The target is a head-tail connector protein from Eubacteriales, or possibly one domain of it. Its binding site is mostly helical: one stretch presents Arg72, Tyr73, Arg76, Ile79, Leu80 and Phe84, combining positive charge with nonpolar surface, and Tyr31 and Ala35 lie alongside. All structures and outcomes described here are computed, and none has been tested experimentally.

Target sequence: MQLSEIKNFLKIDFDDDDEYLNLLIGVAKEYIIDALGKFNENRYKQKYLLLILIKDMYENREFIVKENANVRYIIRSIILQESFKGDSDECRKYE

Starting binder, a 91-residue miniprotein: HSHFYIFKKILKKILKEYKTFFELFEKEFEKRGFSSKSRLIDKFERIMSEFLEEDIKELLKENNIDISEEEFEELLKGAKEKVRKKLLKFQ

Computed backbone of the complex, before any changes:
Amino acid sequence: MQLSEIKNFLKIDFDDDDEYLNLLIGVAKEYIIDALGKFNENRYKQKYLLLILIKDMYENREFIVKENANVRYIIRSIILQESFKGDSDECRKYE
Amino acid sequence: HSHFYIFKKILKKILKEYKTFFELFEKEFEKRGFSSKSRLIDKFERIMSEFLEEDIKELLKENNIDISEEEFEELLKGAKEKVRKKLLKFQ
């Protein structure tokens, strides 16, 4: 996911925070990797998780994600669902 | 003591808020073949344990409740056991 896509999501039309936003992209990716084992950009829920983490950190001007009840719920729900999907141990019949 | 009562109230509130997480677990559990169900239970328990620890610490801090490390571990152990009991119905 490119910086321009993130700035579009956040409605940022100036460049002053570009280096800060690049740092937040890195922090958010590490958060997802710590929770899920890897970041899969091809999954829309993981891309959305990245965007909401960056939005939360950017609005609070902090490196650590500050969670309110609604944001924490969304993050936890997505983490739980994605942890169920990214598993090579699943036993499946032929499909 | 009043702290014991408030601990019970806190745990009840936390687990009520986790109802949606258990619903997500139930949907995934029913989709899986038999051999993968035990790994799902283990994964869900680990994730719920992390959520419980975070939420318990936050509520203790918000209520200015200062407890020993031993008391905290007993509270957390009790909360984990409540999650385990709910999961026994799926095993």

The binder initially docks through its first two helices. Its Phe21, Phe44, Ile47 and Met48 gather around the target's Leu80, while its Glu54, Asp55 and Glu58 form salt bridges in the region of the target's Arg72 and Arg76.

The first step, S36D, computes as flat for binding against the starting design. Neither serine nor aspartate at this position in the binder's second helix makes steady contact with the target, and the edit is set aside.

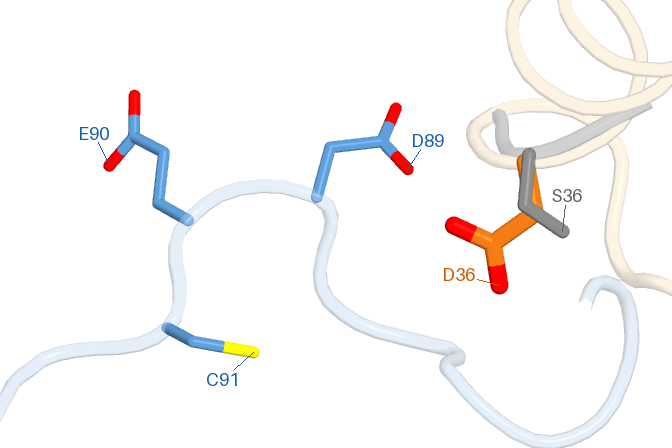
S36D near the target's Asp89, Glu90 and Cys91, with the old side chain in gray, the new one in orange and target residues in blue. Each close-up shows one of several predicted models, with close polar atoms joined by dashes; the text counts only contacts that most of the models share.

With F25M, predicted affinity is maintained. Phe25, in the binder's first helix, only grazes the target's Phe84, and methionine does the same. Phenylalanine stays.

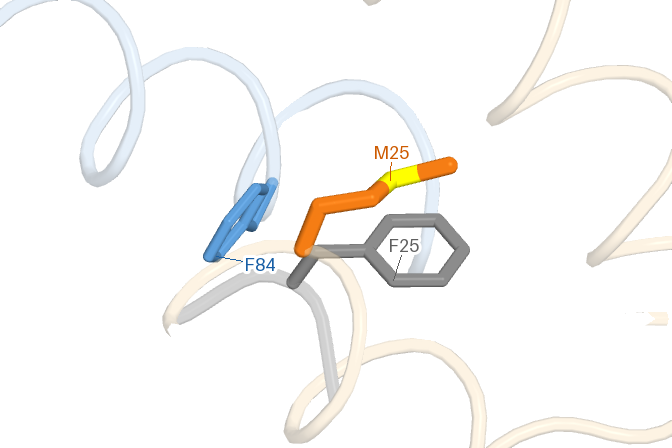
F25M beside the target's Phe84.

Introduce R32L/S36G/R39K and the prediction shows no real shift in binding. The binder's loop residue Arg32 gives up a hydrogen bond to the backbone of the target's Phe84 and a salt bridge to Asp87. Gly36 and Lys39 make no steady contact. These polar links appear dispensable, perhaps because water competes for them, but the edits are not kept.

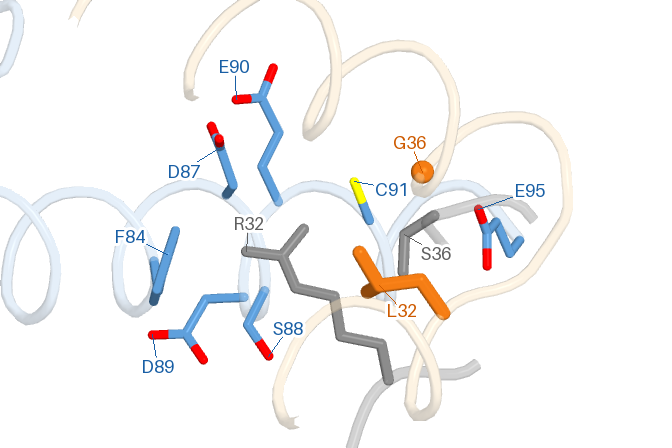
R32L and S36G with the target's Phe84, Asp87 to Cys91, and Glu95.

Predicted binding by the F25M/F51I variant trails far behind the best design so far, still the starting sequence. Phe51, in the binder's second helix, had packed against the target's Arg76; now no reliable docking arrangement emerges. Since F25M alone was tolerated, suspicion falls on F51I. A shorter, branched side chain probably cannot replace the broad ring lying against arginine. Both edits are dropped.

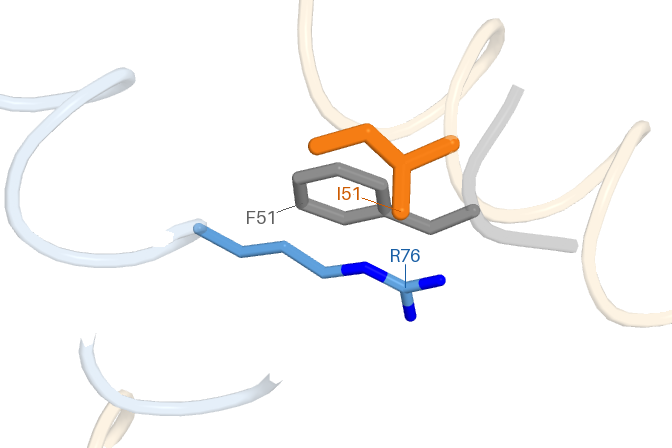
F51I beside the target's Arg76.

The next step, D55Y, computes as strongly negative for binding and is discarded. Asp55, one helical turn beyond Phe51 in the binder, formed salt bridges with the target's Arg72 and Arg76. With tyrosine, the binder has no dependable modelled placement. The likely cause is lost charge pairing, possibly compounded by the bulk of the ring.

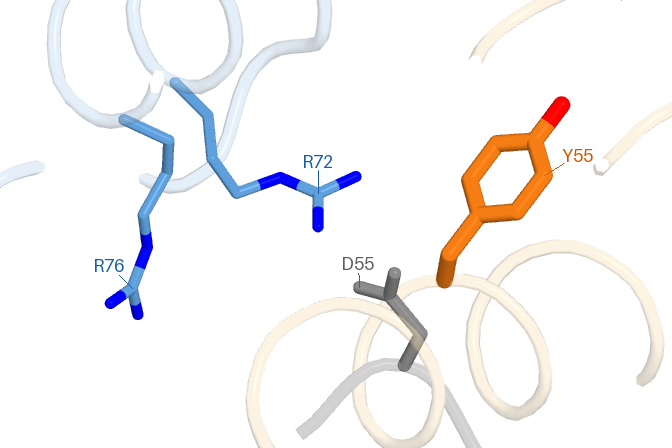
D55Y with the target's Arg72 and Arg76.

After R39K/I65L, expected affinity is about the same. The binder's Arg39 only brushed the target's Asp89, whereas Lys39 packs against Asp87 and forms a salt bridge with it. Loop position 65 stays clear of the target. The new ion pair brings no evident benefit, and neither edit is retained.

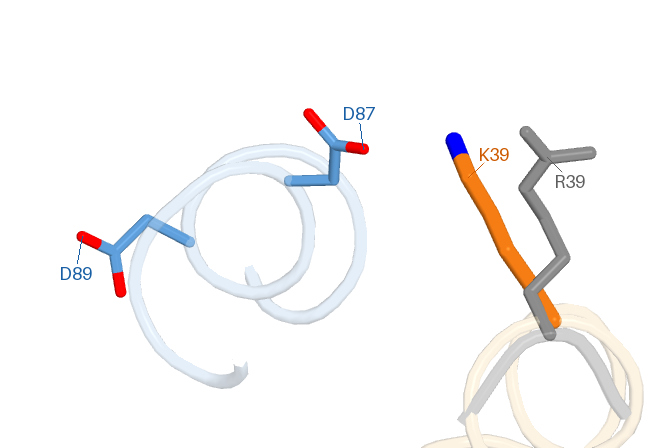
R39K with the target's Asp87 and Asp89.

Make R32N alone and modelled binding hardly moves. The binder again loses its links from position 32 to the target's Phe84 and Asp87, while its Phe25 settles against Phe84. This supports the view that the arginine is replaceable, though it remains for now.

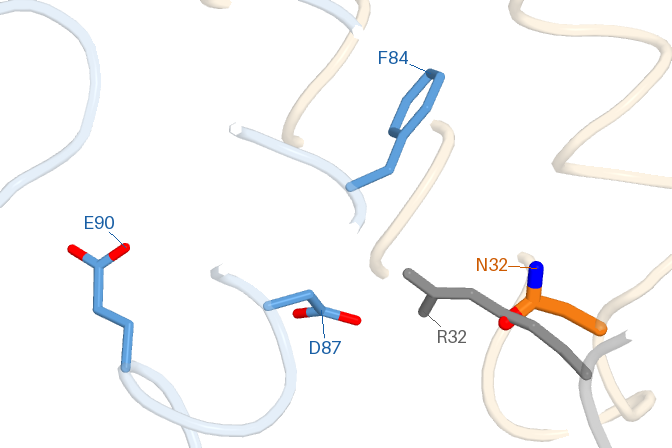
R32N near the target's Phe84, Asp87 and Glu90.

Predicted binding by the S35E variant resembles that of the best design so far. Neither side chain, early in the binder's second helix, holds a contact with the target, so the added charge has no steady partner there. Serine stays.

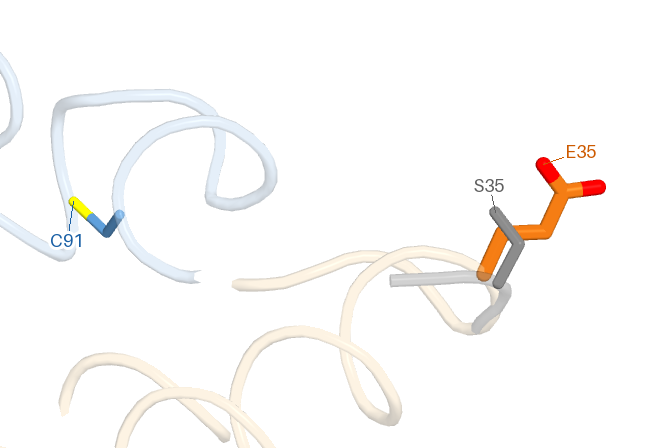
S35E near the target's Cys91.

Against the best design so far, G33N/E58R computes as positive for binding. The binder's loop position 33 makes no steady contact before or after. At position 58, a salt bridge to the target's Arg72 gives way to packing against that residue, despite the like charges. The binder's Asp55 also loses its bridge to Arg72, and its Arg39 gains one to Asp87. These contacts do not readily explain the gain, and neither edit is tested alone. Both are carried forward.

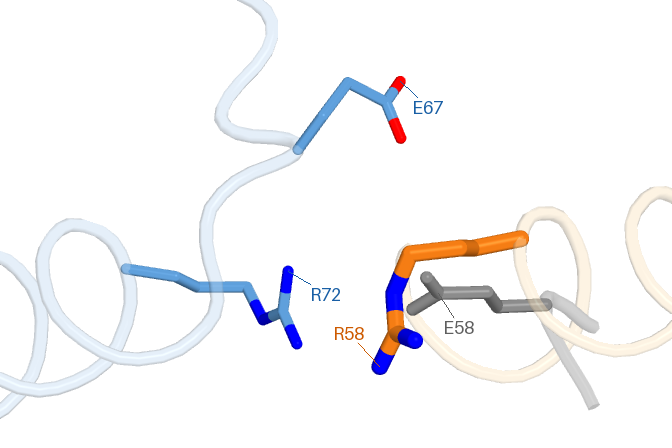
E58R with the target's Glu67 and Arg72.

With L24M/R32H/E62L, predicted affinity improves again. In the binder's first helix, Met24 keeps leucine's light touch on the target's Ser77, Gln81 and Phe84 and also reaches Leu80. His32 abandons the arginine's contacts, and position 62 has none in either form. Elsewhere, the binder's Phe25 packs on Phe84 and its Arg46 hydrogen-bonds to the backbone of the target's Asp34 and Ala35, while Arg39 and Lys43 lose some contact with Asp87. A slightly different seating may account for the benefit, which cannot be assigned to any one edit. All three join the best design so far.

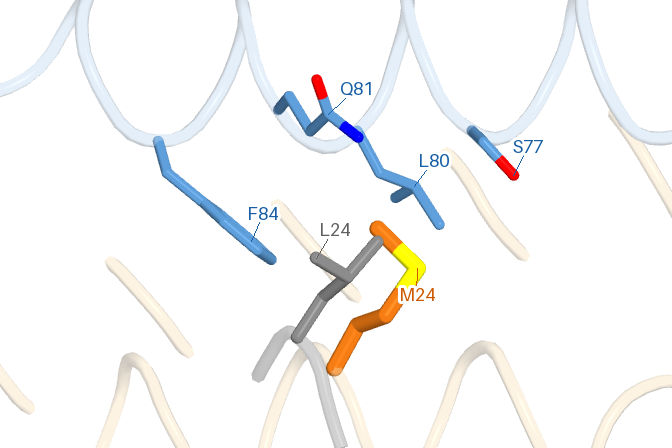
L24M with the target's Ser77, Leu80, Gln81 and Phe84.

Introduce N33W/R39V/K43S and the result is a decline in predicted binding. The binder's Trp33 gains packing on the target's Glu95, but Val39 only skims Cys91, against which arginine had packed. Lys43 had packed on the target's Ser83, hydrogen-bonded to its backbone and paired with Asp87; the short serine offers only a hydrogen bond to Asp87. Farther along, the binder's Glu54 loses hold of the target's Tyr31, and its Phe51 loses a backbone hydrogen bond to Arg76. Lysine's reach may matter, although the edits cannot be separated. None is kept.

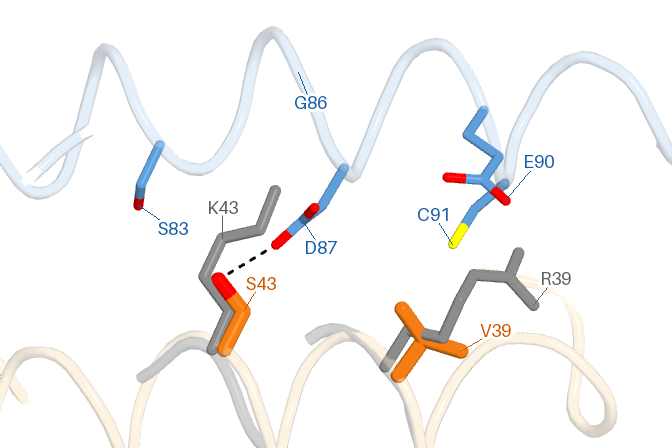
K43S and R39V with the target's Ser83, Gly86, Asp87, Glu90 and Cys91.

Modelled binding by the R39K variant is much like that of the best design so far. In this background the binder's Arg39 packs on the target's Cys91, and lysine finds no steady partner. That contact apparently contributes little, and the edit is not adopted.

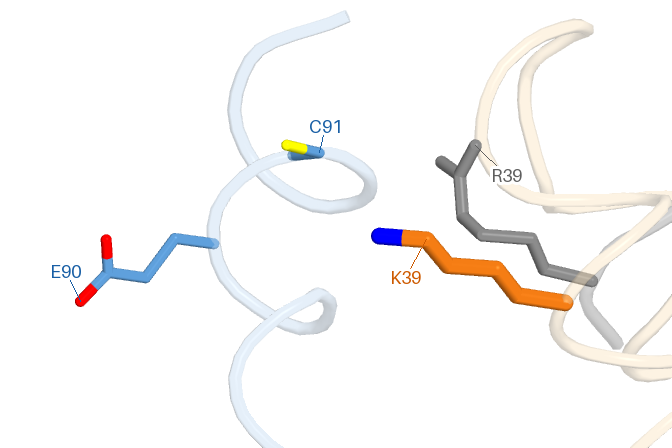
R39K near the target's Glu90 and Cys91.

The step to E50M computes as positive for binding. Glu50, in the binder's second helix, made only glancing contact with the target's Asp34 and Ala35, whereas methionine packs against Tyr31 and Ala35. A flexible nonpolar chain plausibly suits that ring and methyl group better, and it also removes a negative charge near Asp34. The gain belongs to this single edit, which is carried forward.

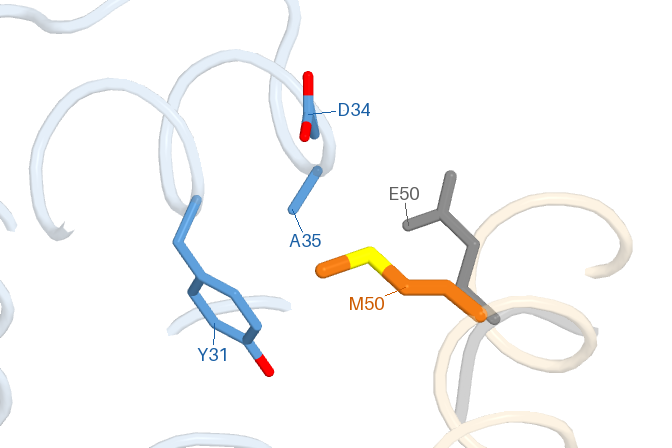
E50M with the target's Tyr31, Asp34 and Ala35.

With F44E/F51Y/R58Y, expected affinity worsens. The binder's Phe44 had packed on the target's Leu80, while glutamate instead hydrogen-bonds to Ser83. Tyr51 keeps the packing on Arg76 but loses that on Ile79 and Leu80, and Tyr58 only brushes the target's Lys66 and Glu67, against which Arg58 had come to rest. The binder's Ile47 also shifts from Leu80 to Ala35, although its Met24 closes in on Leu80. Added polarity around this nonpolar patch is a reasonable explanation, but no single edit can be blamed. All are dropped.

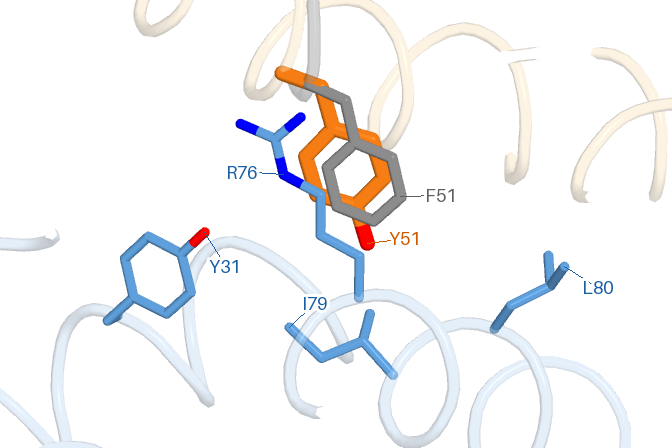
F51Y with the target's Tyr31, Arg76, Ile79 and Leu80.

Reverse a charge with E30K and predicted binding stays level. This position in the binder's first helix has no steady target contact with either charge. The binder's Lys43 loses its packing on the target's Ser83 without evident cost. Glutamate stays.

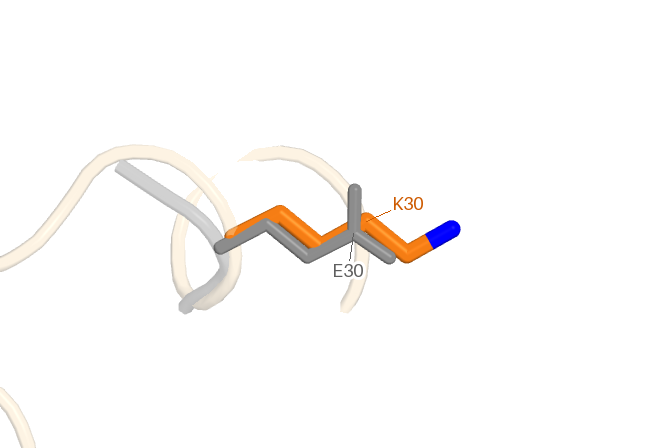
E30K, with no target residue close enough to be drawn.

Computed binding by the S36G/I47L variant resembles that of the best design so far. The binder's Gly36 lightly touches the target's Asp87 and Cys91. Leu47 keeps isoleucine's contact with Ile79 but trades Leu80 for Ala35. Around it, the binder's Met24 and Met48 gain packing on Leu80 and its Phe44 on Phe84, while its Phe51 loses Ile79. Nonpolar contact seems merely redistributed, and the edits are not kept.

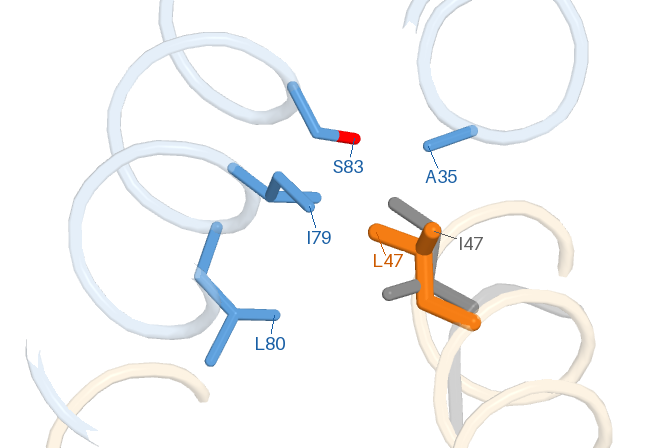
I47L with the target's Ala35, Ile79, Leu80 and Ser83.

The best design overall carries L24M/R32H/G33N/E50M/E58R/E62L. It is predicted to bind far better than the starting design, and its interface is modelled with confidence.

Final sequence: HSHFYIFKKILKKILKEYKTFFEMFEKEFEKHNFSSKSRLIDKFERIMSMFLEEDIKRLLKLNNIDISEEEFEELLKGAKEKVRKKLLKFQ

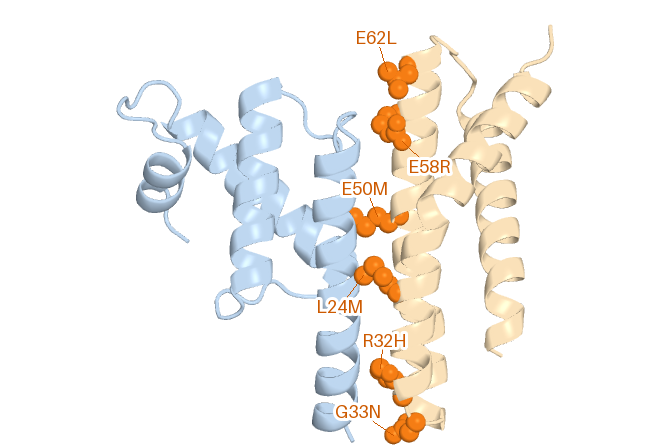
The whole final complex, with the target in pale blue, the binder in pale orange and side chains that differ from the start as orange spheres.

For this target, the predictions favor a nonpolar core with well-placed polar groups around it. The binder's Phe21, Phe44, Ile47 and Phe51 cover the target's Leu80 and its neighbors, with Phe51 also lying against Arg76. Leucine appears acceptable at position 47, and methionine at 50 extends the packing to the target's Tyr31 and Ala35. The binder's Phe25, Glu28 and Leu40 rest against Phe84.

Acidic side chains at binder positions 54 and 55 complement the target's Arg76, and the binder's Glu17 pairs with Arg72, so position 58 need not be acidic. Long basic side chains at 43 and 46 reach the target's backbone. Binder positions 30, 32, 35 and 36 tolerate the substitutions tried. The predictions argue most strongly against replacing Asp55 with a bulky neutral residue or removing the ring of Phe51. Less certainly, because the edits came in groups, they discourage adding polarity at 44 and 51 or shortening Lys43.